Biochemist: The target is a CDI immunity protein domain-containing protein from Gammaproteobacteria.

Target sequence: MMNEYIFNKIDCDNDKYWVIKSFFNSLNLSEKLLDGVSNIINRTGFVINEMYCHFPDLNNYDPEWHFEGIMFGVCEDEIVVPESVGFSYVRLACEKYLQLHPEDSAKVSTLLAQLP

Starting minibinder: DLKEKVEELKKKAEELAKKFAEKYGSYSFEVIELAVPELSDDTLRVFFLVKFYDENGNPDEKPFPGGVVVIEVEKTGDKITIEAKPIKKRRFLR

Folding the sequences together gives this model.
Amino acid sequence: MMNEYIFNKIDCDNDKYWVIKSFFNSLNLSEKLLDGVSNIINRTGFVINEMYCHFPDLNNYDPEWHFEGIMFGVCEDEIVVPESVGFSYVRLACEKYLQLHPEDSAKVSTLLAQLP
Amino acid sequence: DLKEKVEELKKKAEELAKKFAEKYGSYSFEVIELAVPELSDDTLRVFFLVKFYDENGNPDEKPFPGGVVVIEVEKTGDKITIEAKPIKKRRFLR
Repeated sequence: MMNEYIFNKIDCDNDKYWVIKSFFNSLNLSEKLLDGVSNIINRTGFVINEMYCHFPDLNNYDPEWHFEGIMFGVCEDEIVVPESVGFSYVRLACEKYLQLHPEDSAKVSTLLAQLP
Repeated sequence: DLKEKVEELKKKAEELAKKFAEKYGSYSFEVIELAVPELSDDTLRVFFLVKFYDENGNPDEKPFPGGVVVIEVEKTGDKITIEAKPIKKRRFLR
């Protein structure tokens, strides 16, 4: 149904943050972008169609969960970024989503107001 | 048109997914475009997530762990290459 991309032209070789852009594009193709944004704002990790966003879990015995920042992943491609970088991409994704879906302006405005 | 080019590659991924479903006895499958990774003037490469299901709508793990595989389709000029890439690092996927 949705065939337009949130982030056009992803440069995997030169864009440090290409995994985050791929994550939001794929999330939107699954019609889950706003749900994913809500989860990220609430610091709730999730997995959708082998795409994931996770927050640290210091109570987990596995040290791979003791990272600092926000983790984004698409299949085997993964990046951990500072929270400020992660939330800046959440804001940008919301702004681009609104350009594609102006009918959702009230929902997007509510989410943008909750961003740190 | 990028959308039409991606749909051409999706059909190739569907052909391969169908072969896996037939070989391993999956009831159905779904092909999901993951992202538009990298574009150049002569090369388009797209990753498709394939999810396999049994007749009850549950993941069918007979073809691949987790009931999923990534199919990479790359077109350079008139040449198309297709590769199935199982997901080995699943520690953050559940």

Structural biologist: The structures are all computed, so every effect on binding is a prediction, not a measurement.

Biochemist: In the first trial, does V36N reduce the binder's affinity for the target?

Structural biologist: Yes, it is predicted to reduce it. Val36, in the binder's first strand, rests against the target's Tyr5, while asparagine finds no lasting partner. A polar amide probably suits that aromatic ring less than a hydrocarbon does. The starting sequence remains the working design.

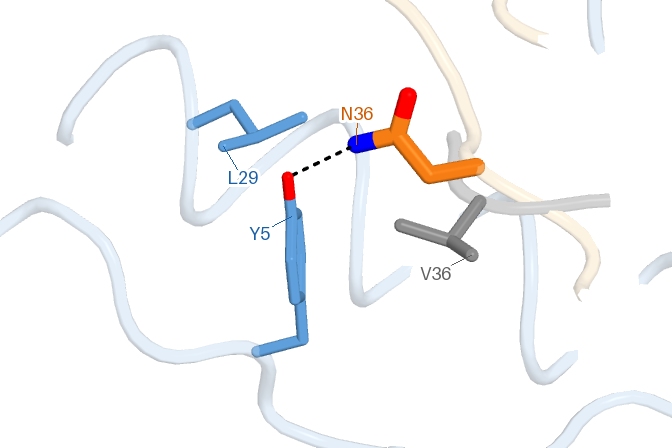
V36N near the target's Tyr5 and Leu29, with the old side chain gray, the new one orange and target residues blue. Dashes in these pictures mark polar contacts in a single prediction; a bond that most other predictions lack is treated as absent in the text.

Biochemist: Do L34S and K88R together strengthen or weaken the complex?

Structural biologist: They weaken it greatly in the prediction, leaving no reliable binding arrangement. The binder's Leu34, in the first strand, and Lys88, in the C-terminal tail, hydrogen-bond through their backbones to the target's Ser26 and Glu76, respectively. The new residues could in principle do likewise, so these contacts don't explain the loss.

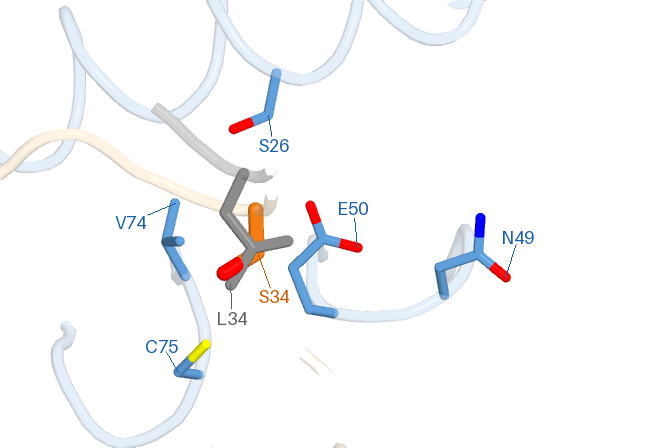
L34S with the target's Ser26, Asn49, Glu50, Val74 and Cys75.

Biochemist: Is the binder improved by E33I, L49M and L93G?

Structural biologist: It appears not; predicted binding worsens sharply. In the first strand, Ile33 still meets the target's Leu29 but gives up glutamate's hydrogen bond and packing with Tyr5. Met49, in the second strand, touches the target's Asn49 and Glu50 as leucine does. Glycine at tail position 93 has no side chain to replace leucine against the target's Glu50 and Tyr52. Either loss could matter.

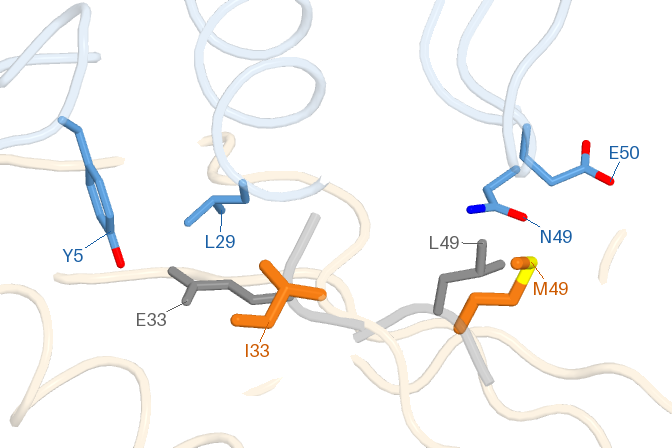
E33I and L49M with the target's Tyr5, Leu29, Asn49 and Glu50.

Biochemist: What do you predict for complex formation with L49Y alone?

Structural biologist: It is predicted to be disfavored. Tyrosine keeps leucine's partners and adds a hydrogen bond to the target's Glu50, but the binder's Ile87 and Lys89 stop packing against the target's Cys75 and Glu76. The larger ring may unsettle the tail, costing more than the bond repays.

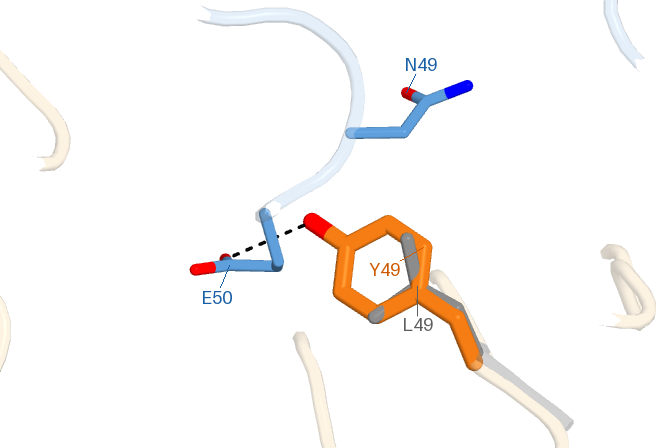
L49Y beside the target's Asn49 and Glu50.

Biochemist: Can I order V6A, E33F and R91E together without worrying about losing binding?

Structural biologist: No, predicted binding drops steeply, and no trustworthy complex emerges. Val6, in the binder's helix, only grazes the target's Tyr5. Phenylalanine cannot reproduce Glu33's side-chain hydrogen bond to that tyrosine. R91E puts a negative charge where arginine forms salt bridges with the target's Glu64 and Glu78. Repulsion is plausible, though no mutation is isolated.

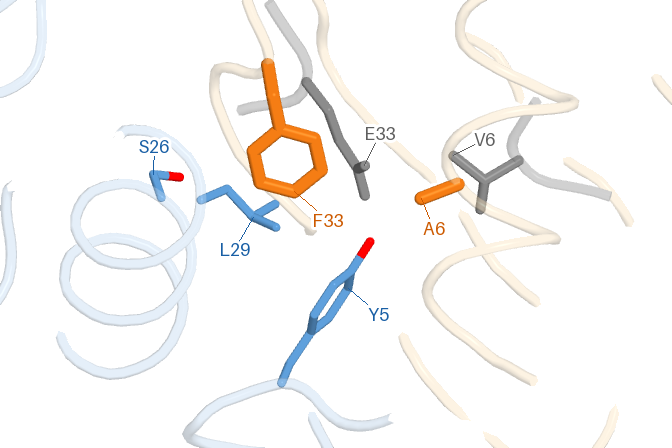
E33F and V6A with the target's Tyr5, Ser26 and Leu29.

Biochemist: What happens to binding in the K3R, V36I, K51E variant?

Structural biologist: It is predicted to go down. Unlike lysine, Arg3 in the binder's helix reaches the target, touching Met2 and hydrogen-bonding to Tyr5. But Ile36 leaves Tyr5 and only brushes the target's Ile10 and Ser22, while Glu51, in the second strand, loses lysine's hydrogen bond to the target's Asn49. These losses seem to outweigh the gain.

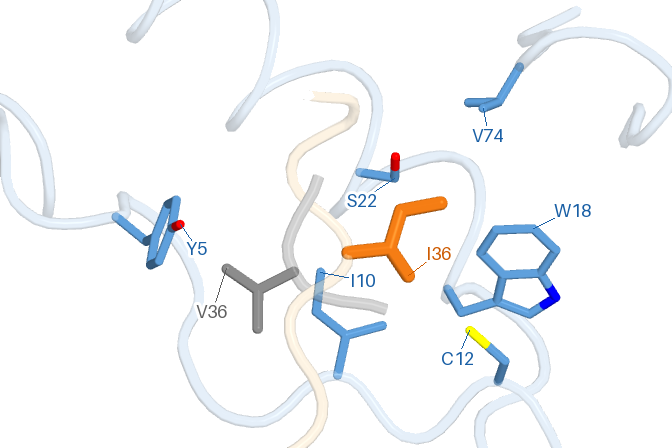
V36I with target residues including Tyr5, Ile10 and Ser22.

Biochemist: Does R91I reduce affinity?

Structural biologist: No, it raises the predicted affinity, and this becomes the working design. Isoleucine lies against the target's Asp62 and Glu64, while the binder's Lys89 takes over the salt bridges to Glu64 and Glu78. The tail may benefit from new packing while still supplying a positive charge to that acidic patch.

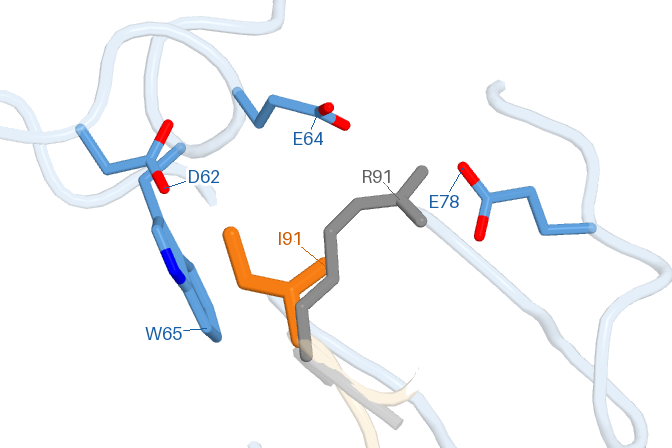
R91I with the target's Asp62, Glu64, Trp65 and Glu78.

Biochemist: Do K3S, G66N and I91R strengthen or weaken that complex?

Structural biologist: They are predicted to weaken it. Ser3 skims the target's N-terminus, and binder loop position 66 has no stable contact as glycine or asparagine. Arg91 regains its salt bridges but lacks isoleucine's packing, and the binder's Phe92 and Leu93 slip off the target's Glu78 and Tyr52, respectively. A looser tail could be responsible.

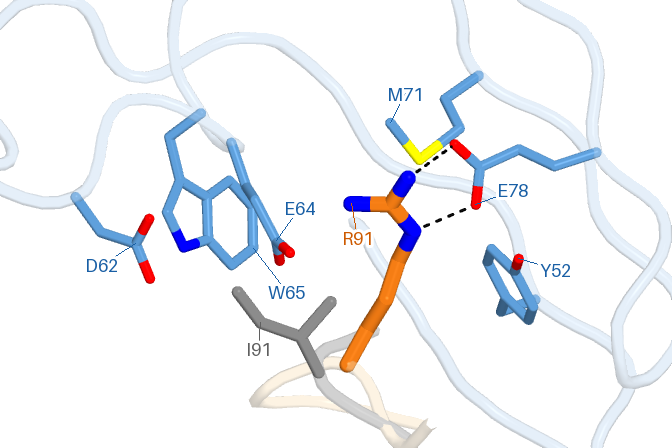
I91R with target residues including Asp62, Glu64 and Glu78.

Biochemist: Is the binder improved by just K3S and I91R?

Structural biologist: It appears not; modeled binding worsens again, so the decline doesn't require G66N. Ser3 remains peripheral. Arg91 pairs with the target's Glu64 and Glu78, but Lys89 lets go of them, and Phe92 loses the target's Tyr52. Arginine seems merely to replace lysine's interactions while giving up packing.

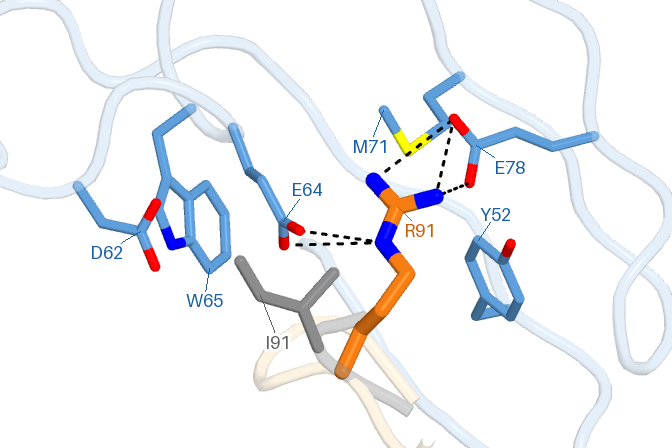
I91R with the target's Tyr52, Glu64, Trp65 and Glu78 among the residues drawn.

Biochemist: How should P37F, V68K and I91R affect complex formation?

Structural biologist: It is predicted to be favored, and all three enter the working design. Pro37, in the first strand, hardly reaches the target's Ile10, whereas phenylalanine nestles against Ile10, Cys12 and Trp18, a hydrophobic patch suited to a ring. The binder's neighboring Glu38 and Leu39 now engage the target's Lys9 and Asp11. In the third strand, Lys68 keeps valine's packing against the target's Glu50 and adds a salt bridge. Arg91 again takes over from Lys89. Since that reversal accompanies losses in the earlier trials, I suspect the gain comes from Phe37, Lys68 or both.

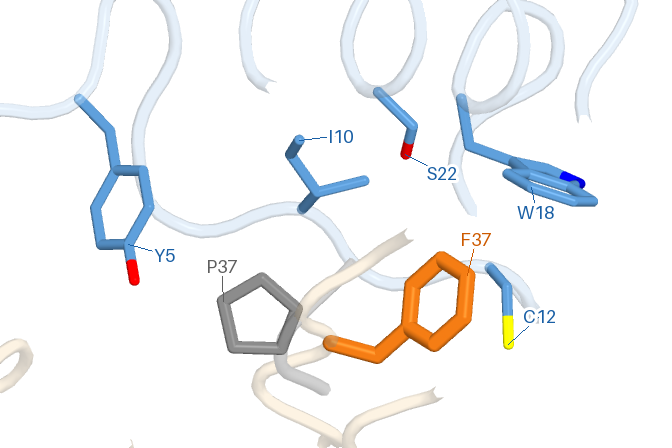
P37F with target residues including Ile10, Cys12 and Trp18.

Biochemist: Can I order K3S with F47I without worrying about losing binding?

Structural biologist: Yes, binding is predicted to improve, and both join the working design. The contacts don't explain why. Ser3 just brushes the target's Asn3, and position 47, in the second strand, has no persistent target contact before or after. The binder's Phe92 even loses its hold on the target's His54 and Glu64, which Leu93 contacts in this model.

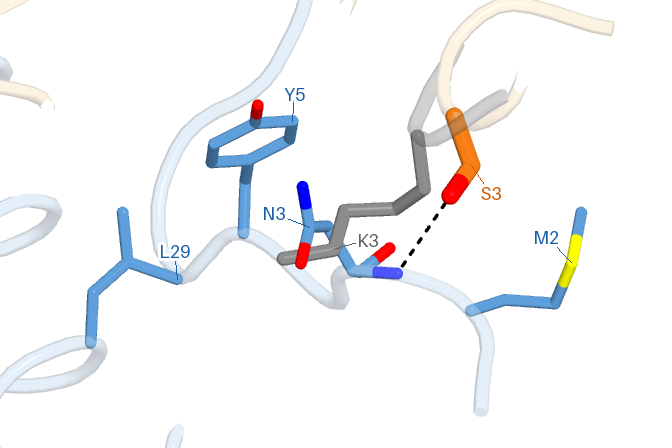
K3S with the target's Met2, Asn3, Tyr5 and Leu29.

Biochemist: What happens to binding with F37I and R91Y?

Structural biologist: It is expected to fall a long way. Ile37 keeps the target's Cys12 and Trp18 but misses Ile10, and the binder's Leu39 and Ser40 release the target's Asp11. Uncharged Tyr91 forfeits the salt bridges and scarcely meets the target's Trp65. Removing arginine is compatible with a gain in R91I, but here no lysine is seen to step in. Either site could contribute.

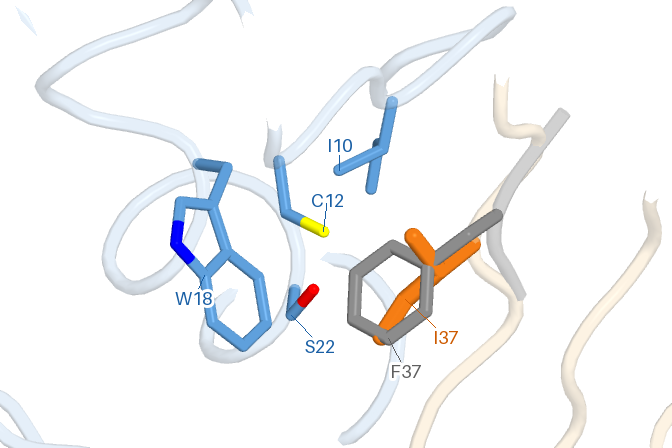
F37I with the target's Ile10, Cys12, Trp18 and Ser22.

Biochemist: Does V70S reduce affinity?

Structural biologist: No, it leaves predicted affinity about as it is. Valine and serine alike make only glancing contact with the target's Cys75 from the third strand, so little seems to depend on this side chain. The working design keeps valine.

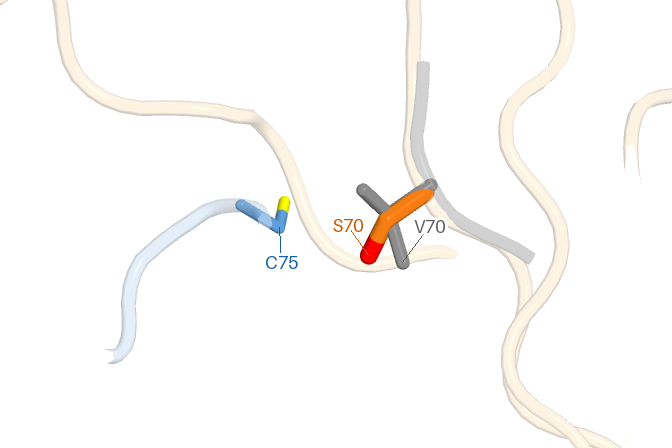
V70S beside the target's Cys75.

Biochemist: Do L49F, K89R and L93M strengthen or weaken the complex?

Structural biologist: The prediction is that they weaken it. Phe49 keeps leucine's partners. Arg89 retains the backbone hydrogen bond to the target's Glu76, trading packing there for a salt bridge with Glu78. The clearest loss is at 93: leucine sits against the target's His54, Glu64, Trp65 and Met71, with a backbone hydrogen bond to His54, while methionine holds none of them. Leucine's branched shape may fit better, though the other mutations could also shift the tail.

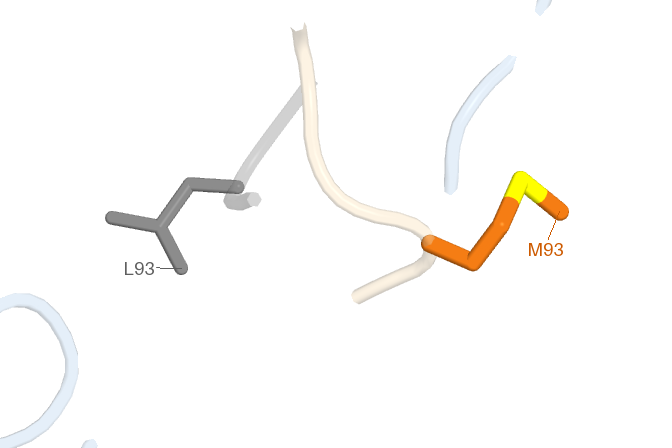
L93M, with the old binder overlaid on the new pose and no target residue near enough to draw.

Biochemist: Is the binder improved by F37Y and L39F?

Structural biologist: It appears not; computed binding is much worse. Tyr37 keeps the target's Cys12 and Trp18 and hydrogen-bonds to Asp77, but loses Ile10. Phe39 moves from leucine's partner, the target's Asp11, to Cys12 and Asp13, and the binder's Glu38 releases the target's Lys9. The added hydroxyl, the added bulk or both may pull this strand out of position.

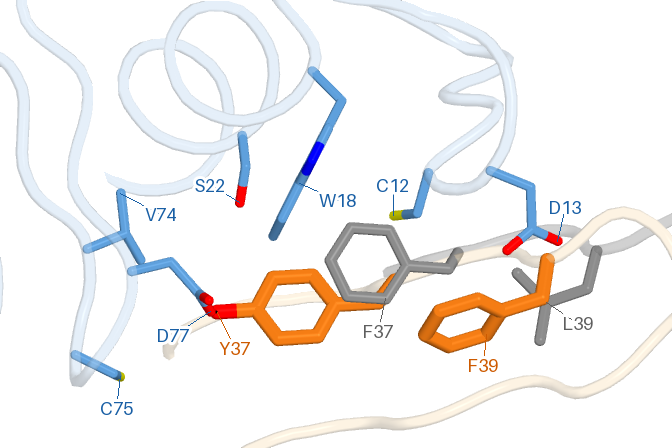
F37Y and L39F with target residues including Cys12, Asp13, Trp18 and Asp77.

Biochemist: What is the prediction for complex formation with L49N and K89N?

Structural biologist: It is predicted to be strongly disfavored. The binder's Asn49 swaps leucine's packing for a hydrogen bond to the target's Glu50. Asn89 keeps the backbone bond to the target's Glu76 and adds bonds to Tyr52 and the Cys75 backbone, but loses lysine's packing and charge. The new bonds may not compensate, since polar groups must shed water to form them.

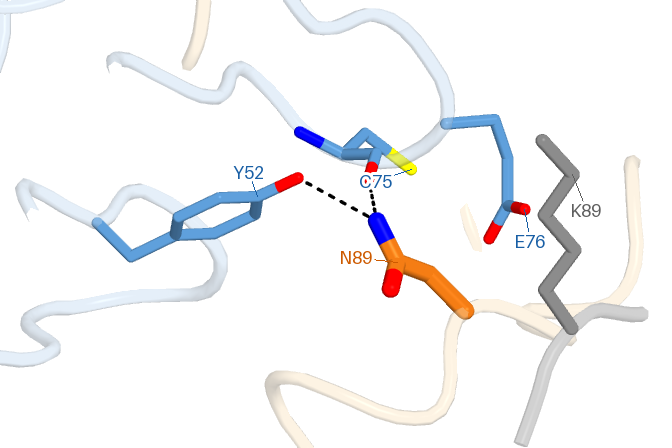
K89N with the target's Tyr52, Cys75 and Glu76.

Biochemist: Which design is best overall?

Structural biologist: The working design carrying K3S, P37F, F47I and V68K, with arginine restored at 91. Its predicted binding is far better than the start's, and its interface is modeled with confidence.

Final sequence: DLSEKVEELKKKAEELAKKFAEKYGSYSFEVIELAVFELSDDTLRVIFLVKFYDENGNPDEKPFPGGKVVIEVEKTGDKITIEAKPIKKRRFLR

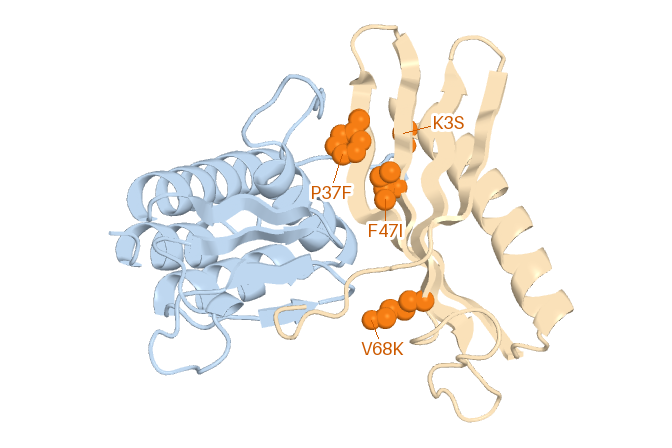
The final complex, with the target pale blue, the binder pale orange and side chains that differ from the start as orange spheres.

Biochemist: So what does this target want from a binder?

Structural biologist: Along the binder's first strand, the predictions favor Glu33 and Val36 against the target's Tyr5, and Phe37 on the hydrophobic patch of Ile10, Cys12 and Trp18, with binder residues 38 to 40 following the target's Lys9 to Asp11. On the neighboring strands, they favor leucine at 49 and lysines at 51 and 68, facing the target's Asn49 and Glu50. In the tail, they favor backbone hydrogen bonds from 88 and 89 to the target's Glu76, a positive charge from 91 or 89 for Glu64 and Glu78, and Leu93 against His54, Trp65 and Met71.

They disfavor asparagine at 36 and tyrosine at 49, each tested alone. Less certainly, because these come in combinations, they disfavor a negative charge at 51 or 91 and replacing Glu33, Phe37 or Leu93. Across these models, new hydrogen bonds tend not to make up for lost packing.